# Editing a nanobody against a DUF4258 protein

How do you cover a surface that is both greasy and polar? This site on a DUF4258 domain-containing protein mixed tryptophans and leucines with charged side chains and exposed backbone. A nanobody had to shield the hydrophobic groups from water without stranding the polar ones. Every structure and binding verdict here was computed, and none was measured.

The target: MTELRYHMEPVMDLSDSVYYRNYRLTRHSIERYIERIGSDLGNMIADLDSSWLFDARNKRAARKVSASVYKSEQSGGWALTNGNAVFIVMPENKRHVIVTTLLMEGFK

The starting nanobody: QVQLQESGGGSVQAGGSLKLSCAASGRLSSDYRIGWFRQAPGQDREFVATIFSDGRAVYADSVKGRFTISRDNAKNTGYLQMNSLKPEDTAVYYCAAREPPPNGNSPPEEYWGQGTQVTVSS

A model of the two together, with the target as the first chain:
């Protein structure tokens, strides 16, 4: 089994994870994207394509978002953002797993 | 040790055009991507456009139809053609390059330029 195969288009597996490029989007992360961002999987893919590493200097981030990113970093993860969606990322078997999705400014 | 150098910024009247360049020095993997971001005074840095090594491009909604990103892989150089410029496009524009991690256990490496000023007058 080749663990590093890229998928130029999204591919769903039996666990409802979606594989796209170097990512695995968990069912949980997709559900949170739909709930919190209010959009769909196609737009999640587009938001990932426009994302870059979360910048700790971002003053728009809600405290809970910054805390979640910090917790991810303490566990060997990181975060990606396009300025609106924040994707919490963990490495797993040489893939970058999107474990959950947050809204940058949060629900207040 | 990758360094990025932006060029092509300047002042232009509304409706005008500018073309930015981003030249990378150093070694990048074959599947790196090039991105452009901008930051206006008092604002957070904003995504503008990304182009992948295969030529697929992604744009922010605010620039779609007016800006075109391109790249020359042989020269390790990216370009941003900015047409129909508006005063709200005034910002420092930053080039970035991002590599996939070699083994997937670390965040991708990102490299940033120092920025080039774009000013659009009414």
């Amino acid at each position: 089994m080749t663990e590093l195969r890229y998928h130029m288009e999204p591919v769903m597996d039996l666990s409802d994870s979606v594989y796209y490029r170097n990512y695995r989007l968990t069912r949980h992360s997709i559900e949170r994207y739909i709930e919190r961002i209010g959009s769909d999987l196609g737009n999640m893919i587009a938001d990932l394509d426009s994302s870059w590493l979360f910048d700790a200097r971002n003053k728009r981030a809600a405290r809970k978002v910054s805390a979640s990113v910090y917790k991810s970093e303490q566990s060997g993860g990181w975060a990606l953002t396009n300025g609106n969606a924040v994707f919490i990322v963990m490495p797993e078997n040489k893939r970058h797993v999107i474990v959950t999705t947050l809204l940058m400014e949060g629900f207040k | 040790q990758v360094q990025l150098q932006e060029s092509g910024g300047g002042s232009v009247q509304a409706g005008g055009s500018l073309k930015l360049s981003c030249a990378a020095s150093g070694r990048l993997s074959s599947d790196y991507r090039i991105g452009w971001f901008r930051q206006a005074p008092g604002q957070d840095r904003e995504f503008v456009a990304t182009i992948f090594s295969d030529g697929r491009a992604v744009y922010a909604d605010s620039v779609k139809g007016r800006f075109t990103i391109s790249r020359d892989n042989a020269k390790n150089t990216g370009y941003l053609q900015m047409n129909s410029l508006k005063p709200e496009d005034t910002a420092v524009y930053y080039c970035a390059a991002r590599e996939p991690p070699p083994n997937g256990n670390s965040p991708p490496e990102e490299y940033w330029g120092q920025g080039t000023q774009v000013t659009v007058s009414s």

Numbering runs sequentially along each chain, without antibody conventions. At the start, the binder's CDR1 met the target's backbone at D49 and S51, and CDR2 sat against target Y20, R21 and D49. CDR3 stretched across target W52, L53, W78 and H96. Each trial edited the best design so far, called the current lead.

Trial 1. The predicted outcome of N103W, G104Y and E110H, all in CDR3, was a less stable complex. W103 found target N22, and H110 kept the glutamate's contacts with target W52 and L53. Y104, however, only grazed target K94 and H96, losing the glycine's backbone hydrogen bond to H96. That loss may have contributed, and the starting design remained the current lead.

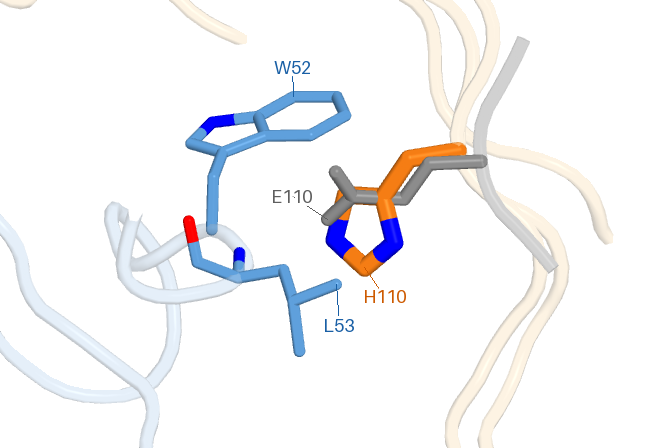
E110H beside target W52 and L53, with the old side chain gray, the new one orange and target residues blue. Each close-up shows one of several predicted models, with close polar atoms joined by dashes; the description keeps to bonds found in a majority of the models.

Trial 2. G104P and E109R in the binder's CDR3 were expected to raise affinity, and both were carried forward. P104 kept the backbone bond to target H96 and added packing against target L4 and K94, while position 109 made no steady contact before or after. Binder P101 and D54 gained target L4 and M8 respectively, though binder D31 lost its bond to target Y6. Proline restricts backbone motion, so it plausibly steadied the loop, but a longer-range effect of the charge reversal could not be excluded.

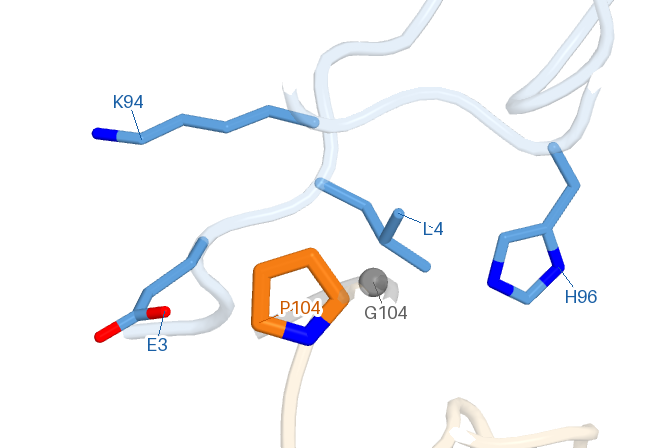
G104P with target E3, L4, K94 and H96.

Trial 3. Bearing R33K in CDR1 and P107F in CDR3, the binder was predicted to bind much less strongly, and the edits were dropped. R33 had hydrogen-bonded to the target backbone at both D49 and S51. Lysine, lacking arginine's forked tip, kept only the S51 bond and leaned on target W52. F107 added target L53 to the proline's W78 contact, but binder P101 and N105 lost their packing on target L4 and P91.

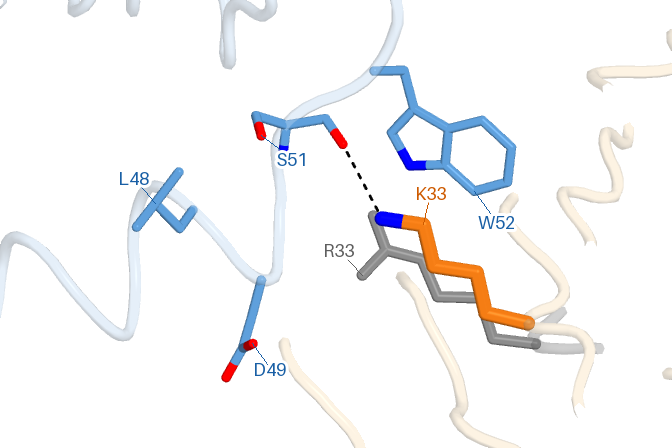
R33K with target L48, D49, S51 and W52.

Trial 4. The computed effect of R33F, V58A and S106A on binding was detrimental, so none was kept. F33 rested against target R21, but its ring could not replace the arginine's hydrogen bonds. A58 gave up a faint CDR2 contact with target D49. A106 still bonded to target H96 through its backbone, yet binder P101 and P104 both slipped off target L4, and P101 also left H96.

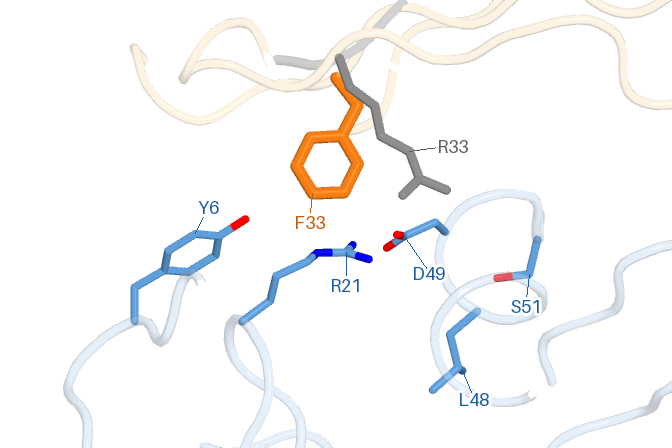
R33F with target Y6, R21, L48, D49 and S51.

Trial 5. For R33M, N105L and E110S, the predicted call was far worse, and the current lead stood. The variant could not be placed reliably, so its contacts were unknown. Methionine could not supply R33's bonds to the target backbone, and serine offered less surface than E110 had laid against target W52 and L53. Either might have mattered, as might replacing N105, which had touched target P91.

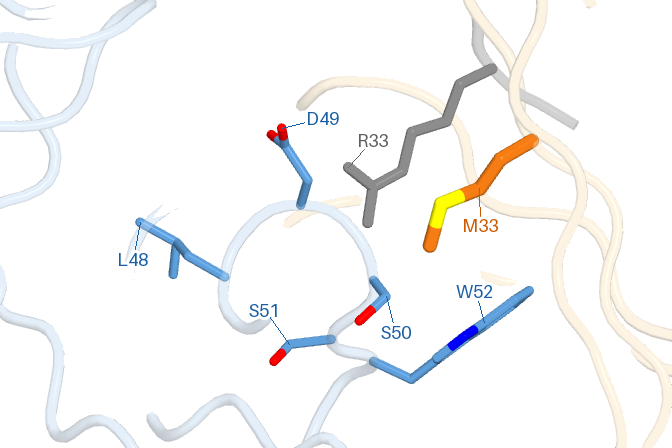
R33M with target L48, D49, S50, S51 and W52.

Trial 6. The short version for F52Y in CDR2 and E110V in CDR3 was much weaker predicted binding, and both were discarded. Again, no trustworthy arrangement emerged. Tyrosine added a hydroxyl to a ring that had lain against target R21 and D49, while valine removed the carboxylate that could bond to the backbone of target L53. Their effects could not be separated.

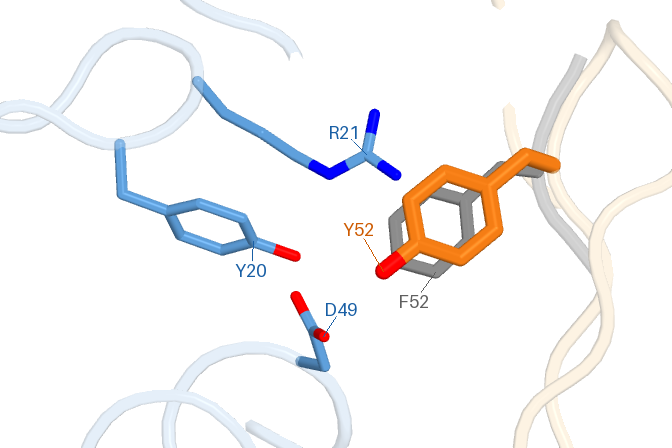
F52Y, with the variant laid onto the earlier design's pose, beside target Y20, R21 and D49.

Trial 7. Together, the CDR3 edits R98T, S106G and P107I greatly destabilized the modelled complex and were rejected. The short T98 lost the arginine's bond to the backbone of target S51, and G106 lost the backbone bond to target H96. I107 reached both L53 and W78 on the target, and binder P108 gained H96. Those additions apparently could not offset the missing bonds and the loss of target L4 by binder P101 and P104.

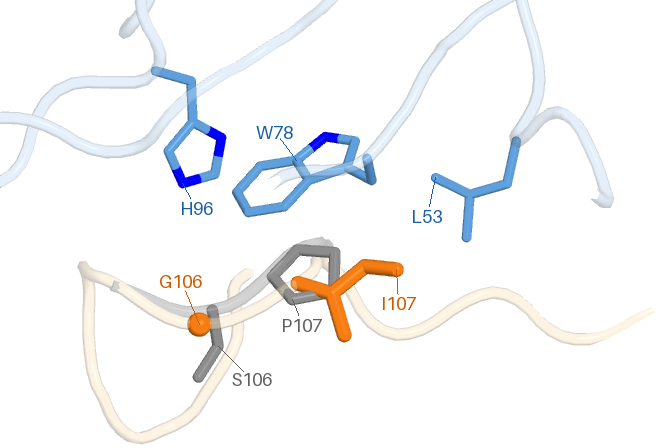
P107I and S106G with target L53, W78 and H96.

Trial 8. R56I in CDR2 and P101W in CDR3 were expected to lower affinity sharply, leaving the current lead in place. Isoleucine removed a like-charge encounter with target R21, but also a hydrogen bond to target Y20 and a salt bridge to target D49. W101 kept target H96 and traded L4 for N22 and R95. Binder P104 lost both L4 and its H96 bond, suggesting that the bulky ring had displaced the loop.

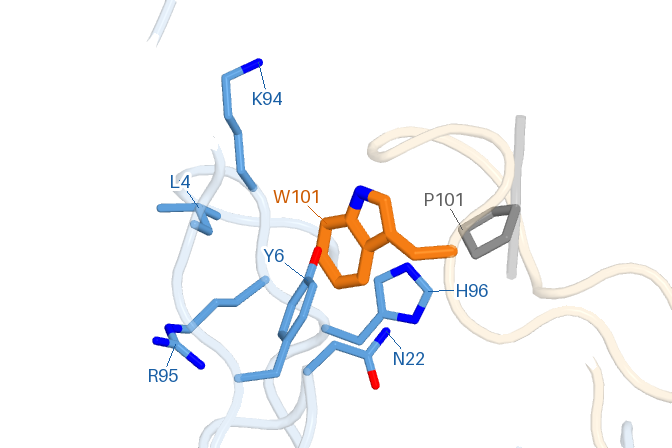
P101W with target L4, Y6, N22, K94, R95 and H96.

Trial 9. With F52W and D54L in CDR2, the binder was predicted to hold the target less strongly, and neither edit was retained. The new tryptophan met the same target residues as the phenylalanine, R21 and D49. Leucine, although a natural partner for methionine, touched target M8 less than the aspartate had. Over in CDR3, P101 and P104 lost target L4, which the local contacts did not explain.

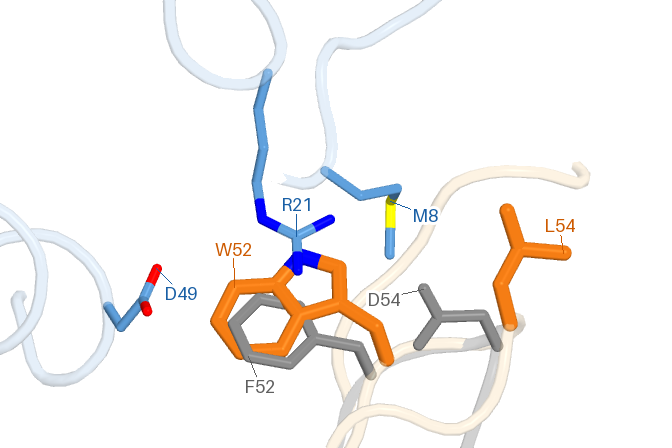
F52W and D54L with target M8, R21 and D49.

Trial 10. The modelled effect of R98K, S106N and E110D was strongly detrimental, so the current lead was unchanged. K98 lay against target W52 without the arginine's bond to the S51 backbone. N106 preserved the bond to target H96. D110, a carbon shorter than glutamate, still held target L53 but no longer covered W52. Both charges were conserved, which suggested that reach and shape mattered too.

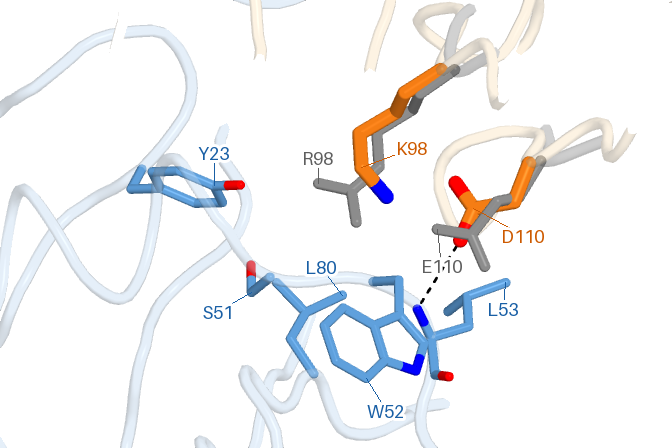
R98K and E110D with target Y23, S51, W52, L53 and L80.

Trial 11. For S53W and R56K in CDR2, the predicted call was better, and this variant became the current lead. The serine had made no steady contact, whereas W53 packed against target Y6 and M8 and hydrogen-bonded to Y6. K56 preserved the arginine's interactions with target Y20 and D49, and binder D54 gained a salt bridge to target R21. Tryptophan's broad face and polar NH were a plausible source of the gain, though it was never tested alone.

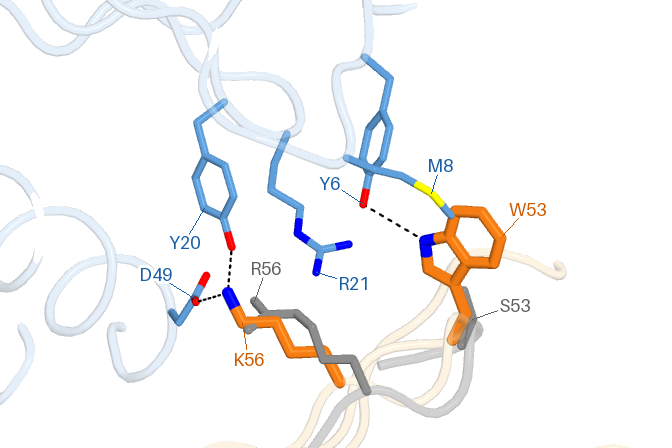
R56K and S53W with target Y6, M8, Y20, R21 and D49.

Trial 12. In short, R33M, P104R and E110T gave far worse predicted binding and were set aside. M33 merely brushed target W52, with no bonds to the target backbone. R104 lost the proline's hold on target L4 and H96, and T110 kept target W52 but let go of L53. With contacts lost at every edited position, no single edit could be blamed.

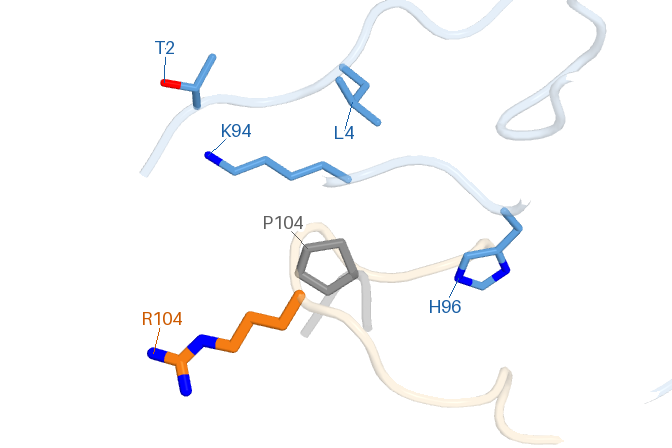
P104R with target T2, L4, K94 and H96.

Trial 13. The computed outcome of R98K and P101V was a destabilized complex, and the current lead stayed. R98 had bonded to target Y23 and the S51 backbone, while lysine only skimmed them. V101 exchanged target L4 and H96 for N22, and binder P104 also left L4. As with tryptophan at 101, replacing the proline seemed to shift the surrounding loop.

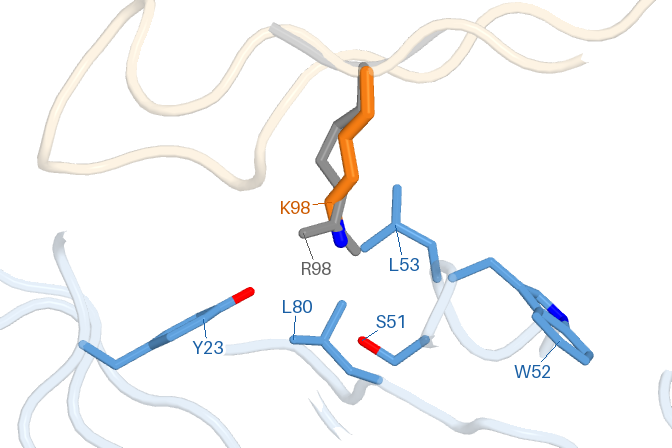
R98K with target Y23, S51, W52, L53 and L80.

Trial 14. G35L, F52D and P102F, one in each CDR, were expected to reduce affinity greatly and were not adopted. The prediction gave no dependable placement. Aspartate put a negative charge where the binder's ring had met target D49, a possible source of repulsion. The other edits added bulk where G35 had made no steady contact and P102 had only grazed target T2.

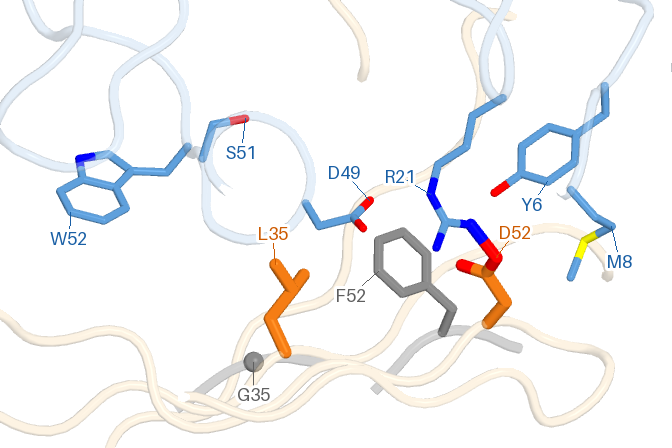
F52D and G35L with target Y6, M8, R21, D49, S51 and W52.

Trial 15. Carrying G35Q, S106K and P107M, the binder was predicted to bind more strongly and became the current lead. Where glycine had offered no side chain, Q35 bonded to the target backbone at D49 and S51. Binder T50 also gained the D49 backbone, while binder R33 lost S51 and K56 lost target Y20 and D49. K106 kept the backbone bond to target H96, and M107 added target L53 to W78. Phenylalanine and isoleucine had covered that same pair in losing variants, so the extra packing was no guarantee. Glutamine's new bonds may have helped, but the credit belonged to the set.

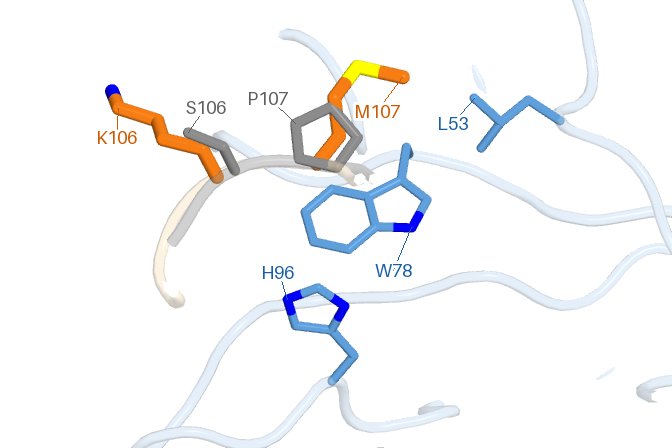
P107M and S106K with target L53, W78 and H96.

Trial 16. The predicted effect of T50M, R98K and P104L was severely detrimental, and they were dropped. No convincing pose was found, leaving the cause uncertain. Methionine lacked the hydroxyl of T50, which had bonded to the target's D49 backbone. The other edits replaced the arginine holding target S51 and the proline nestled against target T2, L4 and H96.

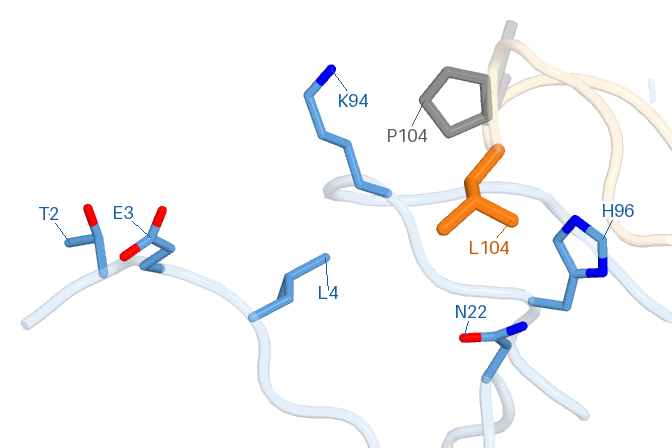
P104L with target T2, E3, L4, N22, K94 and H96.

The best design came from trial 15 and carried G35Q, S53W, R56K, G104P, S106K, P107M and E109R. It was predicted to bind far better than the start, with a confidently modelled interface.

The final nanobody: QVQLQESGGGSVQAGGSLKLSCAASGRLSSDYRIQWFRQAPGQDREFVATIFWDGKAVYADSVKGRFTISRDNAKNTGYLQMNSLKPEDTAVYYCAAREPPPNPNKMPREYWGQGTQVTVSS

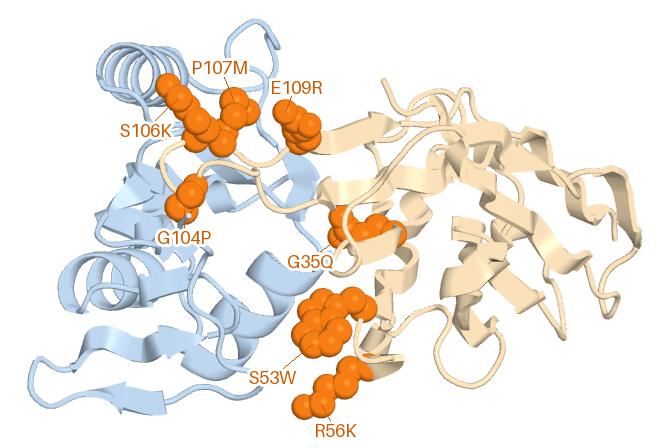
The whole final complex, with the target pale blue, the binder pale orange and side chains that differ from the start as orange spheres.

So what did this target want? Edits always came in groups, so these preferences were inferences. The predictions favored hydrogen-bond donors facing the target backbone at D49 and S51, supplied by binder Q35, T50 and R98. In CDR2, they favored F52 against target R21 and D49, a large aromatic at 53 over target Y6 and M8, and complementary charges, with D54 meeting target R21 and K56 finally meeting target E9.

In CDR3, they favored prolines at 101 and 104 beside target L4 and H96, and backbone bonds to H96 from 104 and 106, the latter tolerating several side chains. Binder M107 and P108 covered target W78, while E110 spanned target W52 and L53. Framework residues F37, R45 and W112 also surrounded target W52, and binder D44 paired with target R60.

The predictions argued against bulky replacements for those prolines and against trading polar contacts for hydrophobic ones. Every variant that replaced binder R33, F52, R98 or E110 fared worse, even with conservative swaps, although R33 was no longer a main contact in the final model.